# Editing a nanobody against Bilophila wadsworthia diguanylate cyclase

The target was a diguanylate cyclase from Bilophila wadsworthia, or possibly one domain of it.

Target sequence: MTGLQRDTLTRRLRLAHRDLKRRAEHDGLTGLLTRNALVRRLKPVLAGERAFFLGIMDIDDFRGINDTFGHSAGDVVLRRMGAVLQEQLGDADMASRIGGGEFVFVMPGIVGKESAESLLPRICAASFTHEDVPCPISVSIGFAAFPNDGAAFEVLHKEAGKALYHAKRQGKRQCAFYGELPEPCPAP

Starting nanobody (VHH), numbered sequentially rather than by an antibody scheme: DVQLVESGGGLVQAGGSLGLSCAASGTIASKNIMGWYRQAPGKQREMVATSASNGRTKYADSAKGRFTISRDNAKNTVYLQMNSLKPEDTAVYYCNYFYLSSEEILRFYWGQGTQVTVSS

All structures and binding effects described here were computed, and none was measured.

## Round 1: F108I

F108I greatly reduced predicted binding. In the starting design, this CDR3 phenylalanine lay against a target loop patch of F128, V133, P134, C135 and P136. With isoleucine, the nanobody could not be placed reliably on the target. The shorter, beta-branched side chain may have fitted the patch poorly. The starting design remained the current lead.

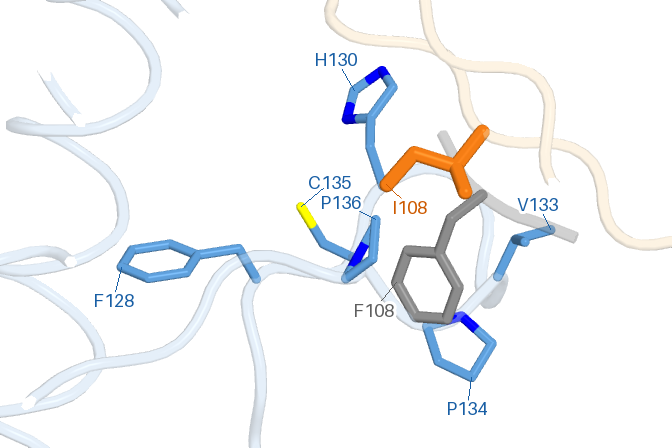
F108I, with the old side chain in gray, the new one in orange and target F128, H130 and V133 to P136 in blue. These views use one predicted model apiece and draw its polar contacts as dashes; the text goes by what most predictions agree on, which may be fewer bonds.

## Round 2: A52N+Y99L

With A52N+Y99L, predicted binding was sharply reduced, and both edits were dropped. Binder A52 in CDR2 had rested on target T68, while Y99 in CDR3 only grazed target F69. The variant had no dependable pose. Asparagine may have crowded a spot suited to alanine, but its effect could not be separated from that of Y99L.

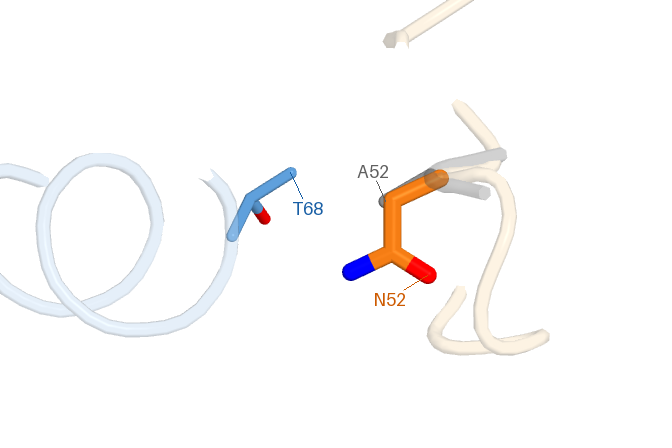
A52N, laid onto the earlier design's pose beside target T68.

## Round 3: R56Y+F108H

R56Y+F108H also reduced predicted binding by a wide margin. Binder R56 in CDR2 had formed salt bridges with target D61 and D67 and touched G64. Tyrosine removed that positive charge, while histidine put a smaller, more polar ring at position 108. Either could explain why no convincing complex emerged, and neither was kept.

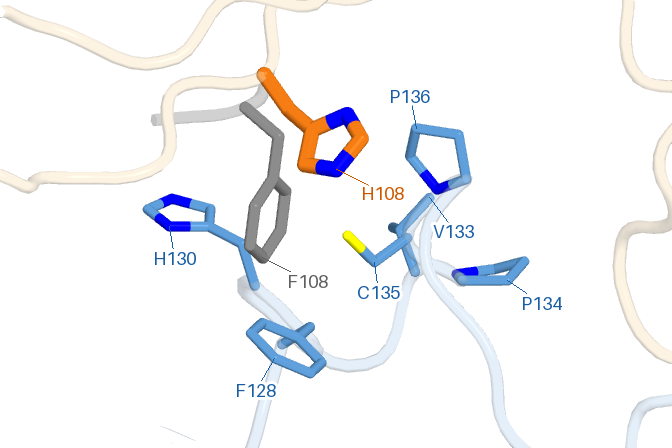
F108H beside target F128, H130 and V133 to P136.

## Round 4: N96F+Y99G

Predicted binding was much reduced by N96F+Y99G, so the current lead stood. Binder N96 in CDR3 had sat against target P136, and the variant found no reliable placement. Phenylalanine might have been too bulky there, or glycine might have loosened CDR3 between F98 and L100, which both contacted target F69.

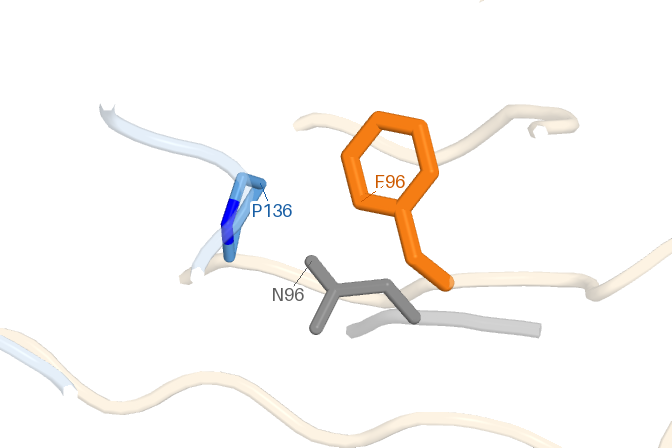
N96F beside target P136.

## Round 5: F108Y

F108Y left predicted binding essentially unchanged and was not carried forward. Tyrosine preserved the phenylalanine's packing and added hydrogen bonds to the target backbone at F128, T129, H130 and V133. These brought no evident gain, perhaps because burying a hydroxyl also costs it its hydrogen bonds to water.

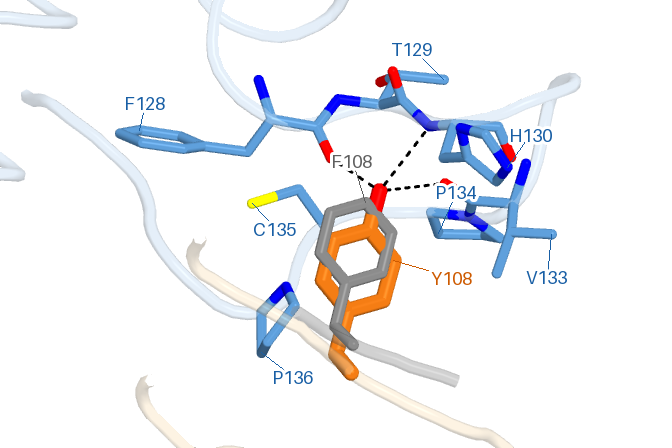
F108Y beside target F128 to H130 and V133 to P136.

## Round 6: R56S+L100Y

R56S+L100Y strongly reduced predicted binding and was discarded. Binder L100 in CDR3 had touched F69 and A73 on a helical part of the target. The variant's pose was too uncertain to show new contacts. Serine could not replace the salt bridges of binder R56, and tyrosine may have brought a hydroxyl onto a nonpolar surface, so either edit could have been responsible.

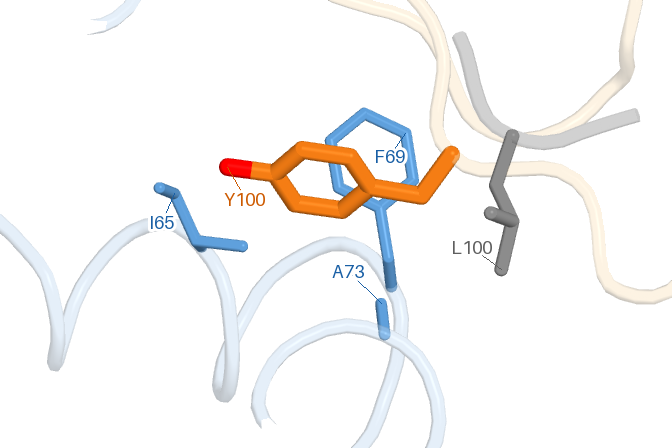
L100Y, overlaid on the earlier design's pose near target I65, F69 and A73.

## Round 7: L100F+F108E

After L100F+F108E, predicted binding was greatly reduced, leaving the current lead in place. Both original side chains had covered largely hydrophobic target surfaces, and no trustworthy pose was found once they were replaced. A charged glutamate against target F128 and P136 seemed the likelier problem, although this round did not isolate it.

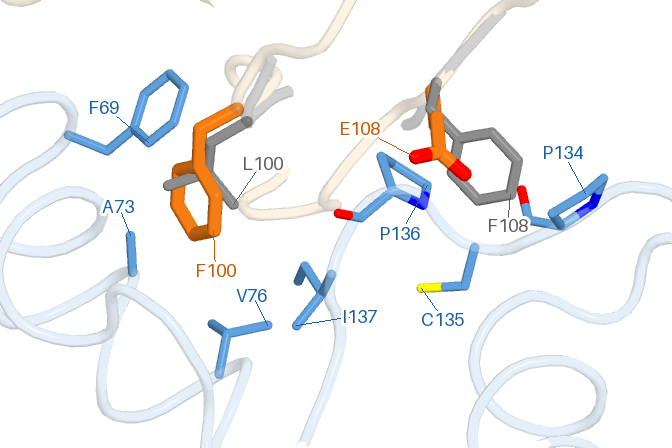
L100F+F108E, laid onto the earlier design's pose with target F69, A73, V76 and P134 to I137.

## Round 8: R56Q+F98D

R56Q+F98D produced a large reduction in predicted binding and was set aside. Binder F98 in CDR3 had spanned target F69, P136 and I137, linking the helical surface to the loop patch. Aspartate offered a charge in place of that ring, while glutamine removed the charge that had paired with target D61 and D67. Both plausibly contributed to the lack of a well-defined complex.

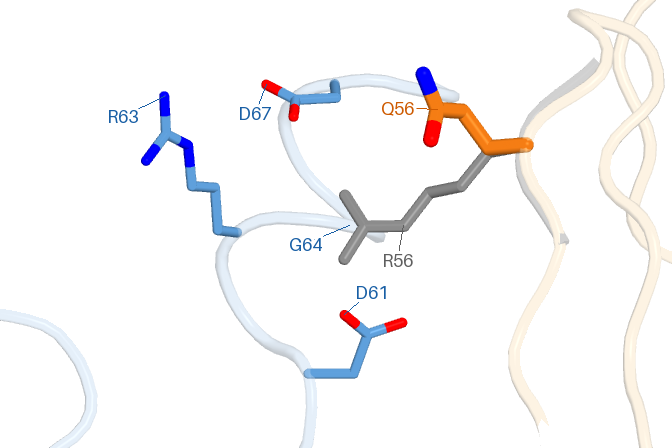
R56Q, overlaid on the earlier design's pose near target D61, R63, G64 and D67.

## Round 9: Y99F+F108R

For Y99F+F108R, predicted binding was again heavily reduced, and the starting design stayed the current lead. No credible pose was obtained. Y99F only removed a hydroxyl from a residue in marginal contact with target F69, so suspicion fell on the charged arginine at the hydrophobic loop patch, though neither edit was tried alone.

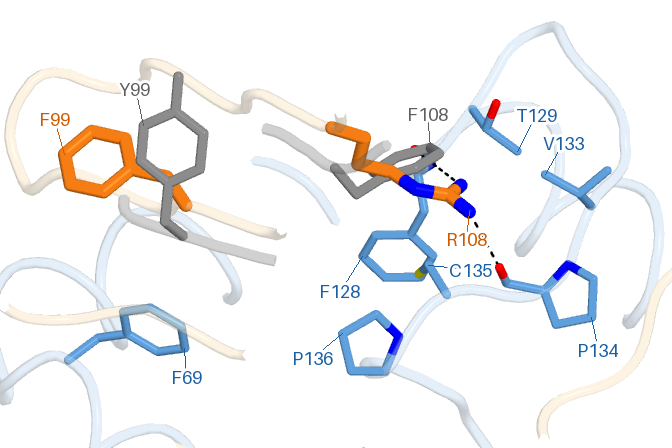
Y99F+F108R with target F69, F128, T129 and V133 to P136.

## Round 10: L100F+F108W

L100F+F108W improved predicted binding and became the current lead. Binder F100 retained target F69 and A73 and also reached I65, V76 and V77. W108 stayed on the loop patch, picked up target H130 and hydrogen-bonded to the backbone of V133 and P134. Elsewhere, binder L106 gained contact with target I137, and framework R45 lost target P134.

The larger aromatics probably covered both surfaces more fully, but the credit belonged to the pair. Since round 7 also carried L100F, the gap between those variants came from tryptophan versus glutamate at 108.

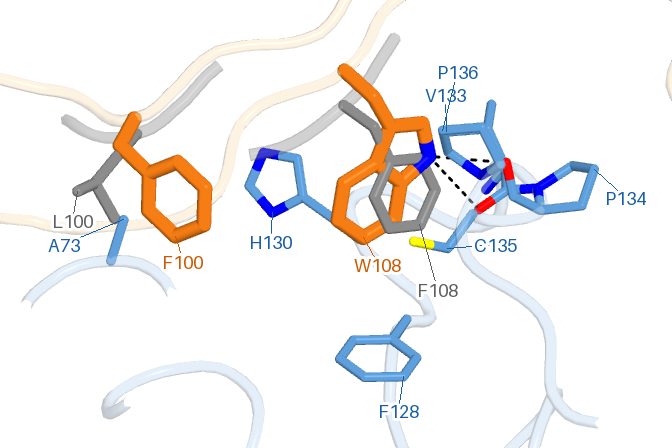
L100F+F108W with target A73, F128, H130 and V133 to P136.

## Round 11: S53L+R56Y

S53L+R56Y reduced predicted binding relative to the new lead and was dropped. Binder S53 in CDR2 had brushed target T68, whereas leucine made no consistent contact. Y56 only skimmed target D67 and T68, and binder L106 lost target F128. Losing the arginine's salt bridges to target D61 and D67 probably outweighed any relief from removing a positive charge near target R63.

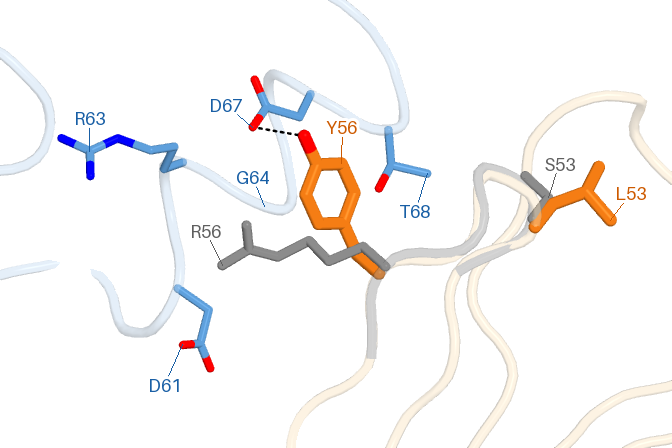
S53L+R56Y with target D61, R63, G64, D67 and T68.

## Round 12: E104L+W108L

Predicted binding was about unchanged with E104L+W108L, and the current lead was retained. At CDR3 position 104, a hydrogen bond to target S72 gave way to packing against S72 and V76. L108 kept only target P136 and lacked the tryptophan's hydrogen bonds, while binder R45 regained target P134. A gain at 104 may have offset a loss at 108. In this setting, a ring at 108 was not essential.

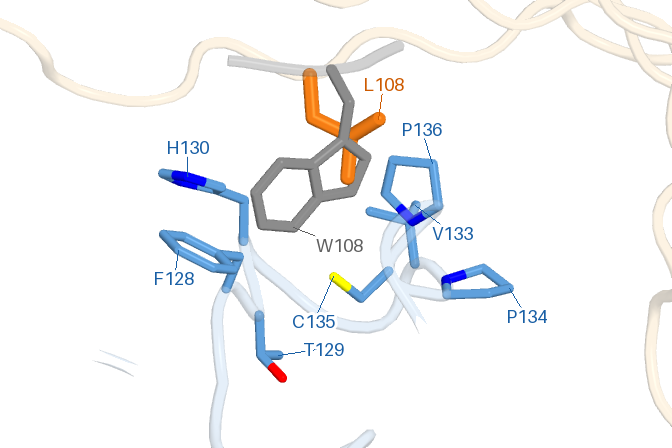
W108L beside target F128 to H130 and V133 to P136.

## Round 13: K31I+K58W

K31I+K58W reduced predicted binding severely, and neither edit was kept. Binder K31 in CDR1 had leaned on target F69, and K58 in CDR2 had lain against target D61, close to the like charge of K172. The variant could not be positioned with confidence. Tryptophan may have suited that charged site poorly, or isoleucine may have failed to mimic the flexible lysine at 31.

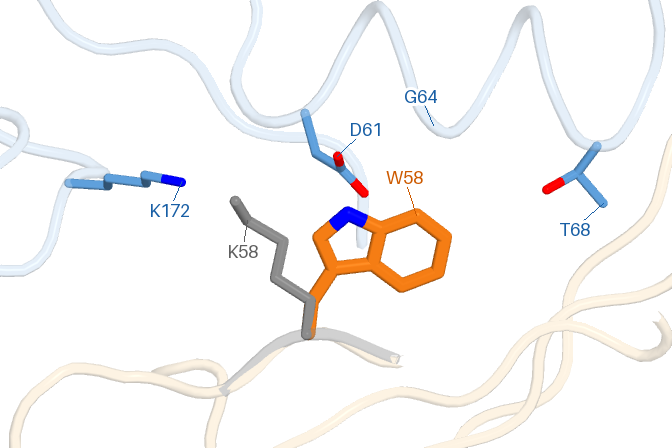
K58W, laid onto the earlier design's pose near target D61, G64, T68 and K172.

## Round 14: K31W

K31W alone greatly reduced predicted binding and was discarded. The lysine's contact with target F69 might have seemed to invite an aromatic ring, yet no reliable pose resulted. That contact did not explain so large an effect, although limited room for tryptophan was one possibility.

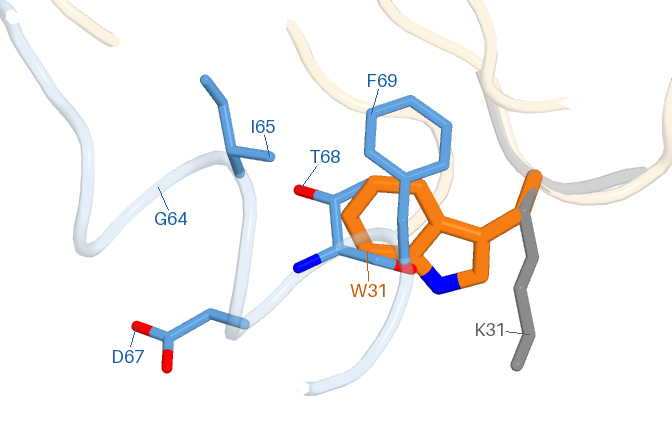
K31W, overlaid on the earlier design's pose near target G64, I65, D67, T68 and F69.

## Round 15: E104D

With E104D, predicted binding improved, and the variant became the current lead. Aspartate kept the hydrogen bond to target S72 and added contact with V76. Because the charge was the same, the shorter side chain presumably sat more comfortably against the helix.

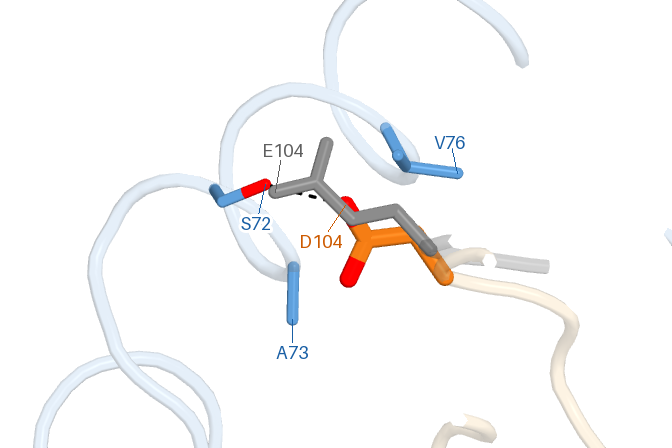
E104D beside target S72, A73 and V76.

## Round 16: K58N+D104L

K58N+D104L improved predicted binding further, and both edits entered the current lead. Binder N58 hydrogen-bonded to target D61 without placing a positive charge beside K172. L104 gave up the hydrogen bond to target S72 and settled against S72, A73 and V76, while binder F100 lost target I65. Less repulsion and better hydrophobic coverage were both plausible causes, and their shares could not be separated.

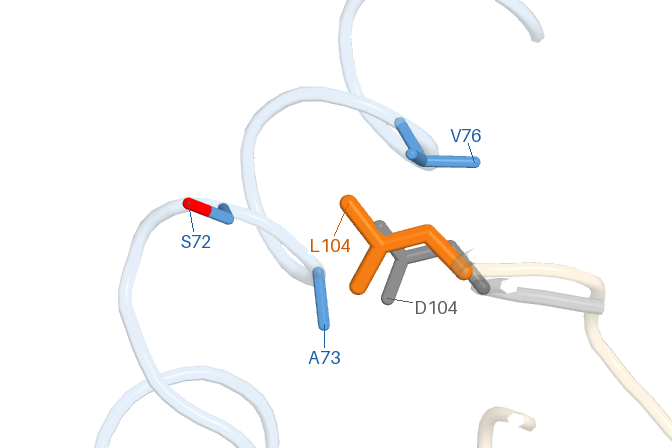
D104L beside target S72, A73 and V76.

## Round 17: K31T+N58R

Predicted binding was reduced by K31T+N58R, so the current lead held. Binder T31 touched target T68 as well as F69. R58 formed a salt bridge with target D61 but brought a positive charge back near K172. That repulsion may have outweighed the salt bridge, or losing the lysine at 31 may have been costly.

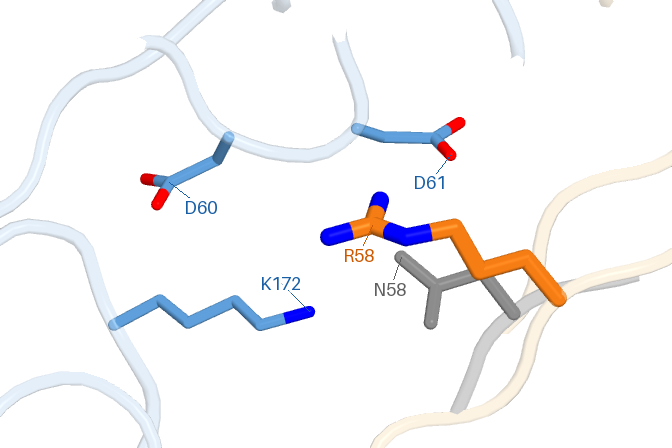
N58R beside target D60, D61 and K172.

## The final design

The best design came from round 16 and differed from the start by K58N+L100F+E104L+F108W. Its predicted binding was greatly improved over the starting design, and its interface was modelled with confidence.

Final sequence: DVQLVESGGGLVQAGGSLGLSCAASGTIASKNIMGWYRQAPGKQREMVATSASNGRTNYADSAKGRFTISRDNAKNTVYLQMNSLKPEDTAVYYCNYFYFSSELILRWYWGQGTQVTVSS

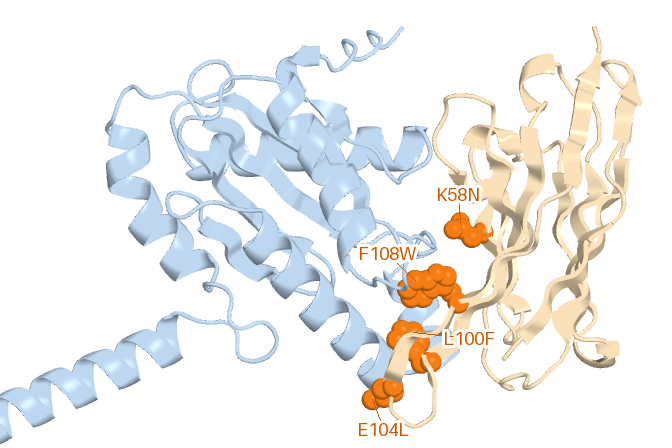
The whole final complex, with the target in pale blue, the binder in pale orange and side chains that differ from the start as orange spheres.

## What this target wants from a binder

The predictions favored a hydrophobic CDR3 covering two neighboring surfaces. On the target's helical face, around F69, A73, V76 and V77, they favored binder F100 with L104. On the loop from target F128 to I137, they favored W108, which combined broad packing with backbone hydrogen bonding, alongside binder N96, L106 and framework W110. Binder F98 bridged the two surfaces. Tyrosine matched phenylalanine at 108, and leucine was tolerated there together with F100 and L104.

At the polar edge, the favored design paired binder R56 with target D67 and placed the neutral N58 at target D61, near K172. Binder N54 hydrogen-bonded to the target backbone at D67, while binder K31, I33 and the small A52 covered target T68 and F69.

The predictions argued directly against isoleucine at binder position 108 and tryptophan at 31. With less certainty, because the edits came in pairs, they also argued against charges at 98 or 108, histidine at 108, tryptophan or arginine at 58, other replacements of K31, and any loss of R56.